# Designing a minibinder against an Arc family DNA-binding protein

The target is an Arc family DNA-binding protein from the Pseudomonas syringae group. Its site spans Ala103 to Asp133. Helical residues offer both nonpolar surface (Pro107, Leu110, Leu113) and charge (Arg111, Asp114, Arg118, Glu121), beside a strand and loop carrying Val127, Leu129, Gly131 and Phe132.

Target sequence: MSRTDPQFNLRIPETLRDMVAASAKEHGRSATAEILARLEISFANDEITGRDLLPADRALALAELSKRDLGEQLKNEINRSIIISARGGHTRTSVSLSDYELANLPPERLRFLDDITRNLEALGYEVSLNGFDRMLIDFSSPAS

Starting binder: MKELEKLFEKFLKEAEKEYDEHDIEQLKKLLEYLKEGEVIHVAKLLLKNFMENGGPEVKELYEEIMKEYEKEEKQ

Structure prediction before any mutation:
């Protein structure tokens, strides 16, 4: 006597199916397990963003999940800012750099910023730096 | 190269007429980035931002520096 979960049938676009399959392979689990994990995380995130103040243990867990090199963290912030701005009907956005405390870093520790700004321009964005405080990203007239 | 350094000195002299000591220290750092060849794109973006409010003499020297820098990069 084993208990089975209910089944739910979905039609999934081929591109999304392939993305799920690739991610599942990367995580060493089935496509079904990958989908379930992503849904569980999505609902957990809704609870966090739609609740009162965040408990400290949840904040610590989020910080541990977000540990990355500065380049990966900044790329994620940039993508999020672009998507939010585009969904709001805008063609530019800005990203704060002040939390990275870049002004006192030696040049070799700033190569990730050099790489990111060049890559953004190669992707068609117009990029400006207002000191080490803010990056301005404009996509009203893509160059590439 | 000696021409680029001469342009840097002229640029900083003109900039001292318009920018405070903190901004001048930042400009010196950015010119050093260009001289050493590190974080070149970031240095150019930051210098461009400084020049947006600069007077015509400072902007002209900035353009000469960029032109001379590109010439030396190709050597």
């Amino acid at each position: 006597m084993s208990r089975t979960d209910p089944q739910f049938n979905l039609r999934i676009p081929e591109t999304l199916r392939d993305m799920v399959a690739a991610s599942a392979k990367e995580h060493g689990r089935s496509a079904t397990a990958e989908i379930l994990a992503r849904l569980e995380i999505s609902f957990a995130n809704d609870e966090i963003t739609g609740r009162d103040l965040l408990p400290a243990d949840r904040a610590l867990a989020l910080a541990e999940l977000s540990k990355r090199d500065l380049g990966e963290q900044l790329k994620n912030e940039i993508n999020r800012s672009i998507i939010i701005s585009a969904r709001g009907g805008h063609t530019r956005t800005s990203v704060s750099l002040s939390d990275y405390e870049l002004a006192n870093l030696p040049p070799e520790r700033l190569r990730f910023l050099d790489d990111i700004t060049r890559n953004l321009e190669a992707l068609g964005y117009e990029v400006s730096l207002n000191g080490f405080d803010r990056m301005l990203i404009d996509f009203s007239s893509p160059a590439s | 190269m000696k021409e680029l350094e001469k342009l840097f000195e002229k640029f900083l002299k003109e900039a001292e007429k318009e920018y405070d000591e903190h901004d001048i220290e930042q400009l010196k750092k950015l010119l050093e980035y260009l001289k050493e060849g590190e974080v070149i794109h970031v240095a150019k973006l930051l210098l461009k931002n400084f020049m947006e409010n600069g007077g015509p003499e400072v902007k002209e020297l900035y353009e000469e520096i960029m032109k001379e820098y590109e010439k030396e990069e190709k050597q």

Every structure and binding outcome here comes from computational prediction, not measurement. The binder has 75 residues, so any higher residue number belongs to the target. Each candidate alters the parent sequence, meaning the best binder so far.

## 1. Positions 36, 39 and 41

This candidate has glutamine in place of Glu36, alanine in place of Val39 and lysine in place of His41. Glu36 has no steady contact, while the loop residue Val39 rests on the target's Pro107, Leu110 and Asp114. His41, in binder helix 3, hydrogen-bonds to Asp114 and Glu121 and touches Thr117 and Arg118. Do the changes enhance affinity, reduce it or leave it alone?

They are predicted to reduce it greatly. No reliable pose emerges, so contacts cannot identify the cause.

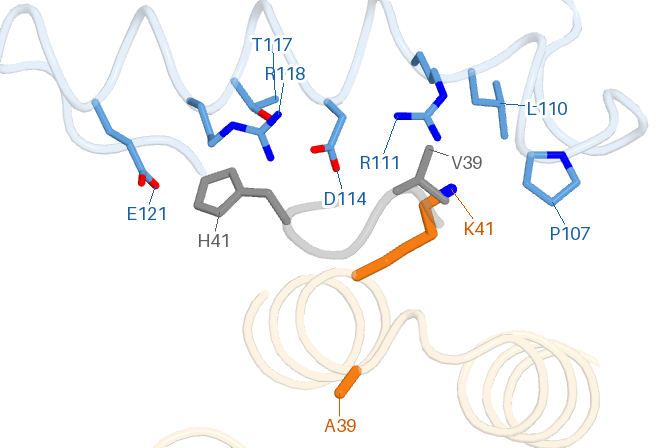
Lys41 and Ala39, overlaid on the parent's pose near Leu110, Asp114 and Glu121, with old side chains gray, new ones orange and target residues blue. The close-ups each come from a single predicted structure, whose polar contacts are dashed; the description keeps to bonds found in a majority of the models.

## 2. Positions 39, 41, 42 and 49

Arginine replaces Val39, glutamate His41, isoleucine Val42 and tryptophan Asn49. Val42 nestles among Leu113, Asp114, Leu129 and Phe132, and Asn49 touches Leu129. Is binding compromised?

Yes, severely, in the prediction, and the pose is uncertain. Glu41 might repel Asp114 and Glu121, but its effect is not isolated.

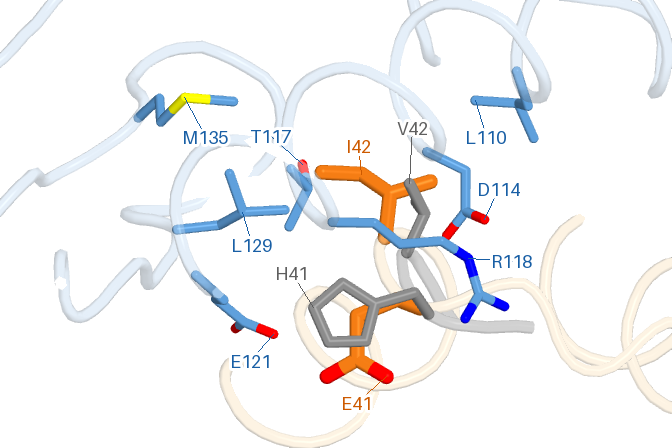
Ile42 and Glu41 with the target's Asp114, Glu121 and Leu129.

## 3. Positions 38, 46 and 49

Here aspartate stands in place of Glu38, alanine in place of Leu46 and glutamine in place of Asn49. Glu38 touches Pro107 and forms a salt bridge with Arg111; Leu46 covers Leu129, Gly131 and Phe132. What is the verdict?

Neutral: predicted binding is about the same, and the parent stays. Asp38 and Gln49 preserve their predecessors' contacts, while Ala46 only grazes the target. New hydrogen bonds from the binder's His22 to Asp133 and Gln26 to Phe132's backbone may compensate.

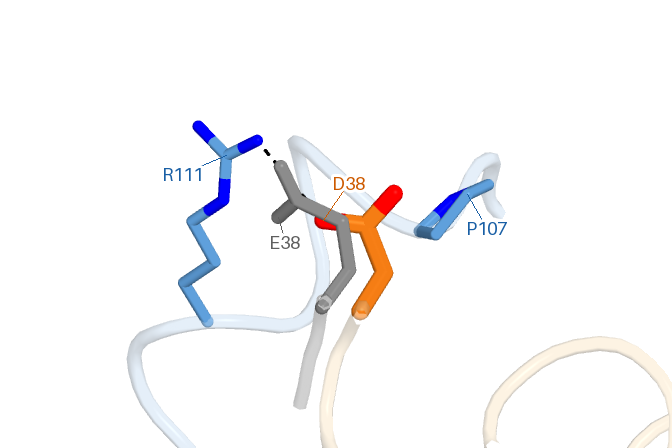
Aspartate in place of Glu38, with the target's Pro107 and Arg111.

## 4. Positions 33, 38 and 42

Threonine replaces Tyr33, which lies in helix 2 against Pro107. Lysine replaces Glu38, Arg111's partner, and phenylalanine replaces Val42. Is this neutral for binding?

No, it is computed to be detrimental. Thr33 still meets Pro107, and Lys38 pairs with Glu108 instead. Phe42 keeps most of valine's contacts, but Val39 leaves Pro107 and Leu45 leaves Val127, perhaps because the ring displaces its neighbours.

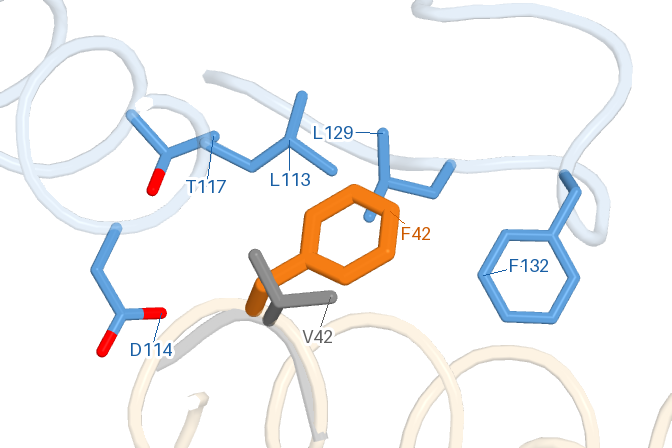
Phenylalanine in place of Val42, among Leu113, Leu129 and Phe132.

## 5. Positions 29, 38 and 42

This candidate has arginine in place of Lys29, which hydrogen-bonds to Ala103's backbone, and serines in place of Glu38 and Val42. Is affinity enhanced, reduced or unaffected?

Modelled affinity is reduced, with no dependable pose. The small serines plausibly give up packing against Pro107 and Leu113.

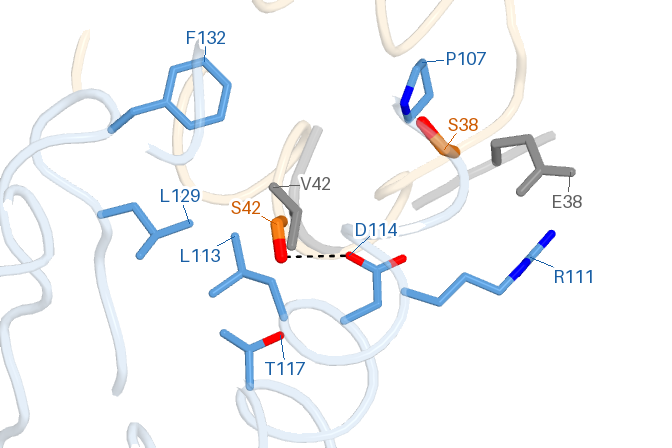
Ser42 and Ser38 with the target's Pro107, Arg111, Leu113 and Asp114.

## 6. Positions 33, 38, 40 and 42

Aspartate replaces Tyr33, arginine Glu38, leucine Ile40 and proline Val42. Positions 40 to 42 begin helix 3, and each hydrogen-bonds to Asp114 through its backbone. Does binding suffer?

Yes, predicted binding is far weaker, and the binder has no settled placement. Proline lacks the amide hydrogen that Asp114 would accept, a likely contributor.

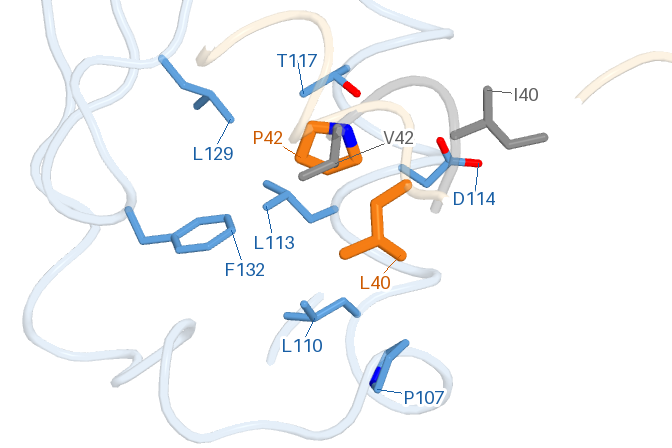
Pro42 and Leu40 with the target's Leu110, Leu113 and Asp114.

## 7. Positions 26, 40 and 67

The changes are aspartate in place of Gln26, valine in place of Ile40 and alanine in place of Lys67. Only Ile40 has a steady target contact, its backbone bond to Asp114. How does this candidate fare?

Favourably: predicted binding improves, and it becomes the parent sequence. Val40 keeps the bond and the other two still have no steady partner, so contacts do not explain the gain.

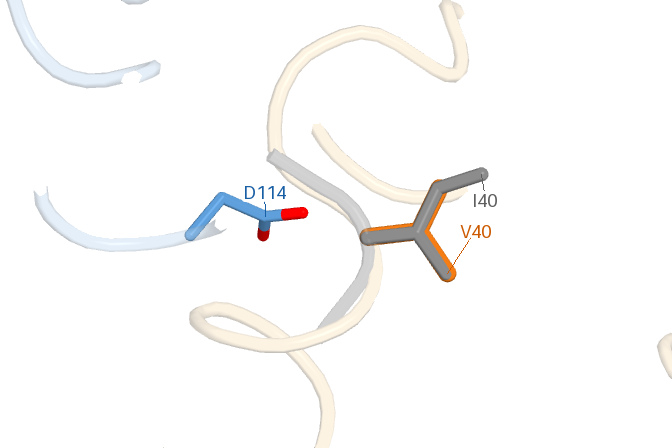
Valine in place of Ile40, beside the target's Asp114.

## 8. Positions 39, 42, 45 and 46

Leucine replaces Val39, glutamate Val42, phenylalanine Leu45 and histidine Leu46. All four old residues pack against the target, Leu45 on Thr117, Val127 and Leu129. Is the set neutral?

No, it is predicted to be highly detrimental, leaving no trustworthy pose. Glu42 would bring negative charge beside Asp114 and nonpolar Leu113, probably a costly placement.

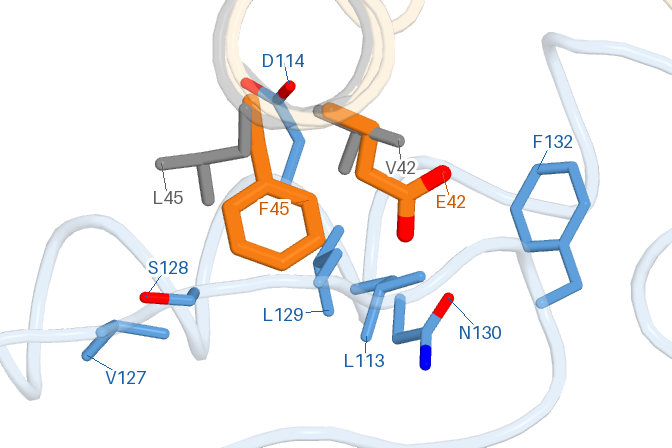
Glu42 and Phe45, overlaid on the parent's pose near Asp114, Val127 and Leu129.

## 9. Positions 33, 38, 42 and 46

Isoleucine replaces Tyr33, glutamine Glu38, methionine Val42 and serine Leu46. In this parent Glu38 touches Pro107 and Glu108, while Val42 and Leu46 share Phe132. Does affinity rise, fall or hold?

It is expected to fall. Ile33 reaches Phe132, Met42 reaches Leu129, and Gln38 and Ser46 bond to the backbones of Glu108 and Gly131. These gains may not repay the loss of Leu46's nonpolar packing or the binder's Asp26 approaching like-charged Asp133.

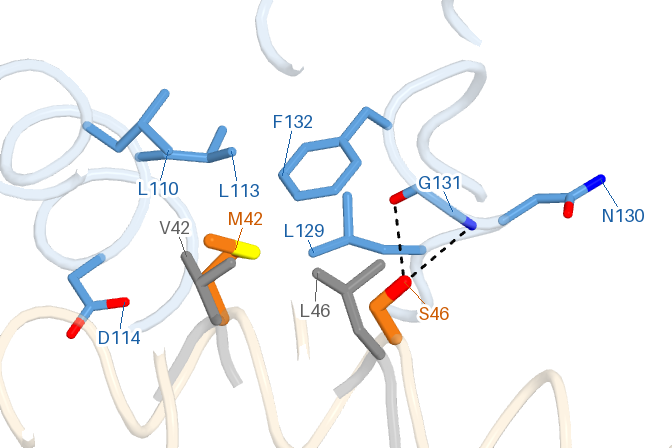
Met42 and Ser46 with the target's Leu113, Leu129, Gly131 and Phe132.

## 10. Positions 42, 45 and 46

This candidate has arginine in place of Val42, isoleucine in place of Leu45 and phenylalanine in place of Leu46, all facing the patch around Leu129 and Phe132. Is binding compromised?

Yes, heavily, according to the model, which finds no convincing pose. A long, charged arginine probably fits poorly in valine's space.

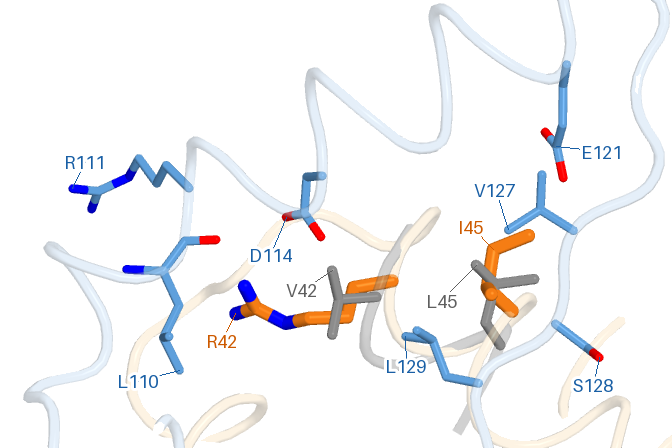
Ile45 and Arg42 with the target's Asp114, Val127 and Leu129.

## 11. Position 42

The sole change is tyrosine in place of Val42, which touches Leu113, Asp114 and Phe132. What is the verdict?

Unfavourable, with weaker predicted binding. Tyr42 adds contact with Leu129 and a bond to Gly131's backbone, but Leu45 loses Val127 and Glu38 loses Glu108. This isolated change suggests that a large ring here disturbs the surrounding fit.

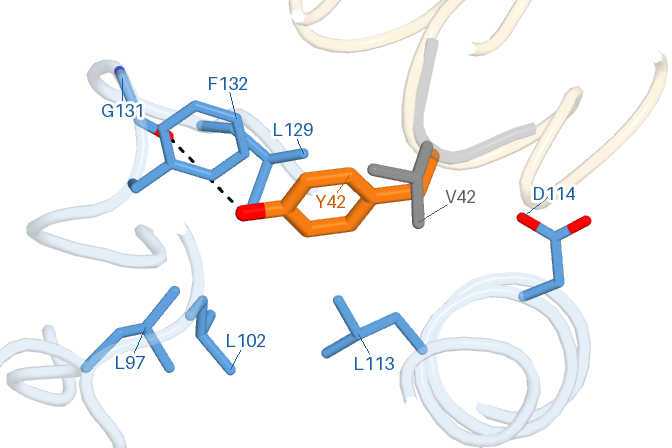
Tyrosine in place of Val42, among Leu113, Asp114, Leu129, Gly131 and Phe132.

## 12. Positions 39, 45 and 49

Phenylalanines replace Val39, beside Leu110, and Leu45, beside Val127, while serine replaces Asn49, beside Leu129. Is this neutral?

No, modelled binding worsens. Phe39 additionally reaches Arg111, Phe45 reaches Glu121 and Ser128, and Ser49 bonds to the backbones of Leu129 and Gly131. Yet Tyr33 and Glu38 both leave Pro107, suggesting that the added bulk shifts the binder.

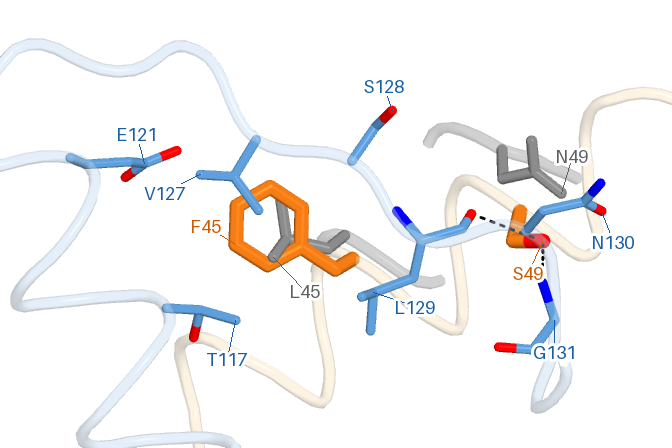
Phe45 and Ser49 with the target's Thr117, Val127, Leu129 and Gly131.

## 13. Positions 42 and 46

Here threonine stands in place of Val42, next to Leu113 and Asp114, and isoleucine in place of Leu46, on Leu129, Gly131 and Phe132. Is affinity enhanced, reduced or unchanged?

Predicted affinity is enhanced, and both changes carry forward. Thr42 still touches Leu113 and adds hydrogen bonds to Asp114's side chain and backbone; Ile46 keeps leucine's partners. Threonine's valine-like shape with a hydroxyl seems suited to this half-polar spot, though either change could contribute.

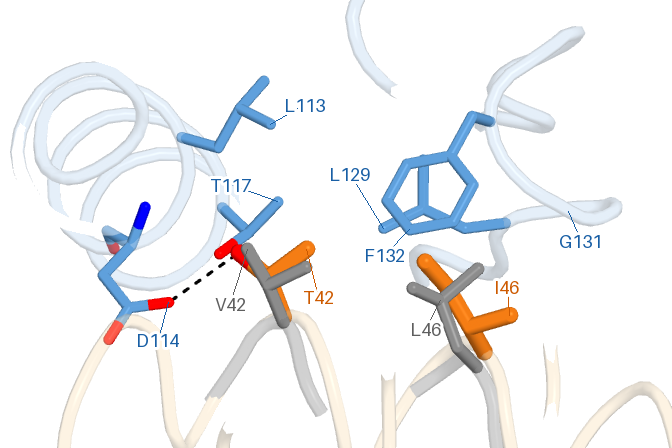
Thr42 and Ile46 with the target's Leu113, Asp114, Leu129 and Phe132.

## 14. Position 33

This candidate has methionine in place of Tyr33, which now touches Pro107, Leu110 and Phe132. Does that compromise binding?

No, it is a predicted improvement and joins the parent sequence. Met33 keeps Pro107 and Phe132, while the binder's Lys29 gains packing on Ala103 and a bond to Leu105's backbone. A flexible nonpolar chain may let helix 2 settle more comfortably.

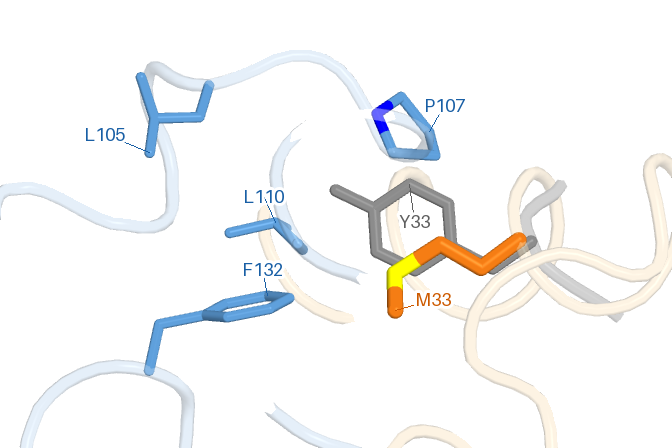
Methionine in place of Tyr33, near Leu105, Pro107, Leu110 and Phe132.

## 15. Positions 30, 31, 39 and 41

Valine replaces Leu30, which touches Phe132, and glycine replaces Leu31, which has no steady contact. Alanine replaces Val39, now against Leu110, Arg111 and Asp114, and lysine replaces His41, which bonds to Glu121. What is the verdict?

Favourable: computed binding improves, and all four are kept. Val30 retains Phe132, Ala39 touches only Leu110, and Lys41 forms a salt bridge with Glu121, a plausible source of the gain. Ala39 and Lys41 also appear in candidate 1, so their value apparently depends on the surrounding sequence.

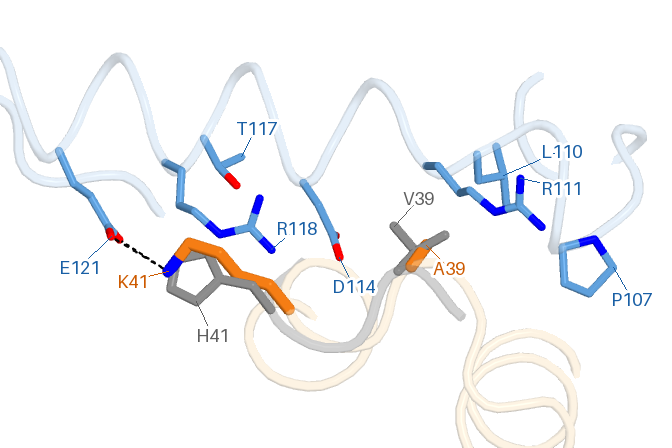
Lys41 and Ala39 with the target's Leu110, Asp114, Arg118 and Glu121.

## 16. Positions 26 and 41

The changes are leucine in place of Asp26 and asparagine in place of Lys41, Glu121's partner. Asp26 now touches Gly131 and bonds to Phe132's backbone, close to Asp133. Is the pair neutral?

No, predicted binding is much weaker. Leu26 keeps the packing but loses the bond, Asn41 trades the salt bridge for hydrogen bonds to Thr117 and Glu121, and His22 leaves Asp133. These lost polar interactions probably outweigh removing the repulsion at position 26.

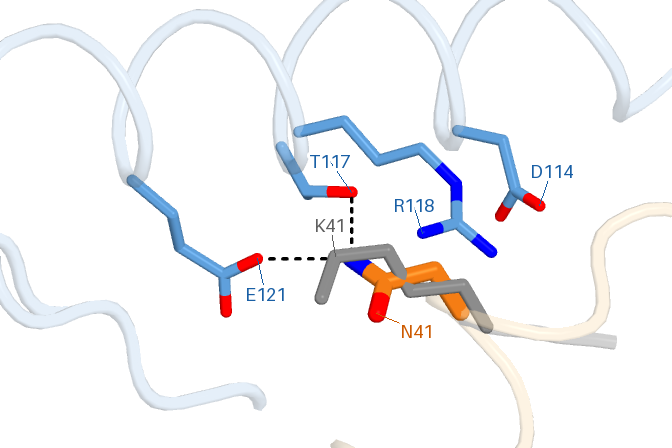
Asparagine in place of Lys41, with Asp114, Thr117, Arg118 and Glu121.

## 17. Position 69

This candidate has valine in place of Tyr69, a helix 4 residue without steady target contact. Is affinity enhanced, reduced or unaffected?

It is essentially unaffected in the prediction, and the parent stays. Val69 also has no steady partner, which likely explains the indifference despite small contact shifts elsewhere.

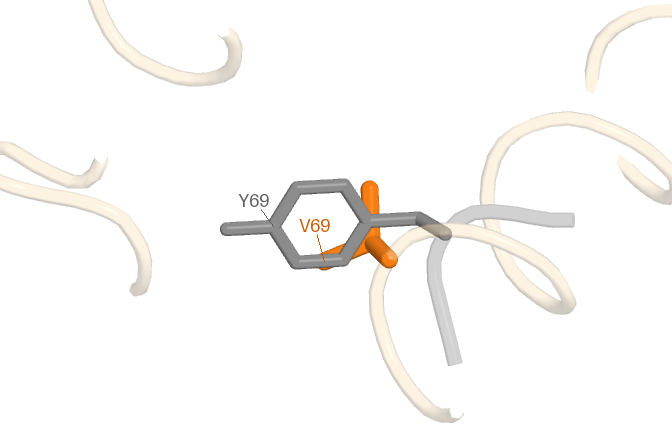
Valine in place of Tyr69, with no target residue close enough to draw.

## 18. Position 45

The single change is phenylalanine in place of Leu45, which rests on Thr117 and Leu129. Is binding compromised?

Yes, predicted binding weakens. Phe45 keeps both partners and adds Glu121 and Val127, so contacts alone do not explain the loss. The ring may crowd this surface.

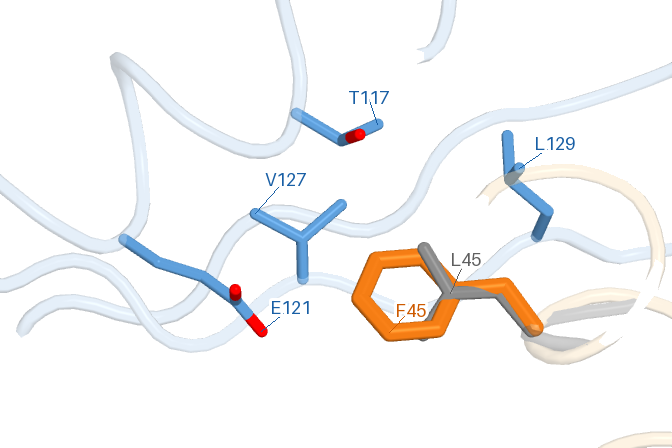
Phenylalanine in place of Leu45, with Thr117, Glu121, Val127 and Leu129.

## What the target wants

The best design is candidate 15, which incorporates the changes from candidates 7, 13 and 14. Its interface is confidently modelled, and its predicted binding is far better than the starting binder's.

Final binder: MKELEKLFEKFLKEAEKEYDEHDIEDLKKVGEMLKEGEAVKTAKLILKNFMENGGPEVKELYEEIMAEYEKEEKQ

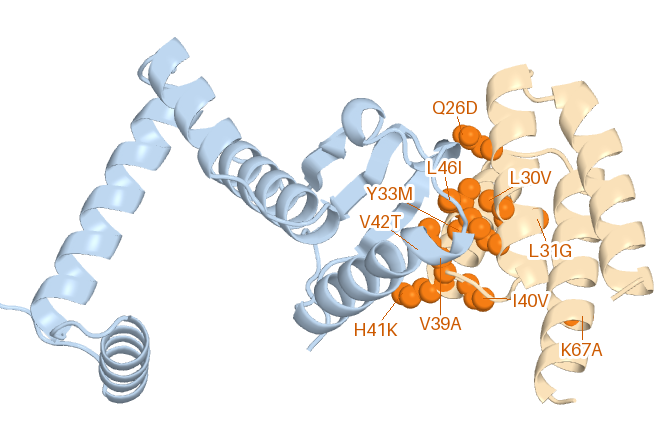
The whole final complex, with the target pale blue, the binder pale orange and side chains that differ from the start as orange spheres.

The predictions favor a binder whose backbone at positions 40 to 42 hydrogen-bonds to the target's Asp114. Position 42 suits compact threonine, and lysine at 41 can pair with Glu121 in the right context. Aliphatic side chains at 45 and 46 cover the Leu129 patch, while flexible methionine at 33 spans Pro107, Leu110 and Phe132. Around the edge, an acid at 38 can meet Arg111, Lys29 bonds to the target's backbone, and His22 and Asp26 engage Asp133 and Phe132.

They disfavor aromatic rings at 42 and 45, each detrimental alone. Charge or proline at 42 also looks risky, although both appear only in combinations. More contacts do not by themselves mean better predicted binding: on this target, side chains that fit do better than those that merely reach farther.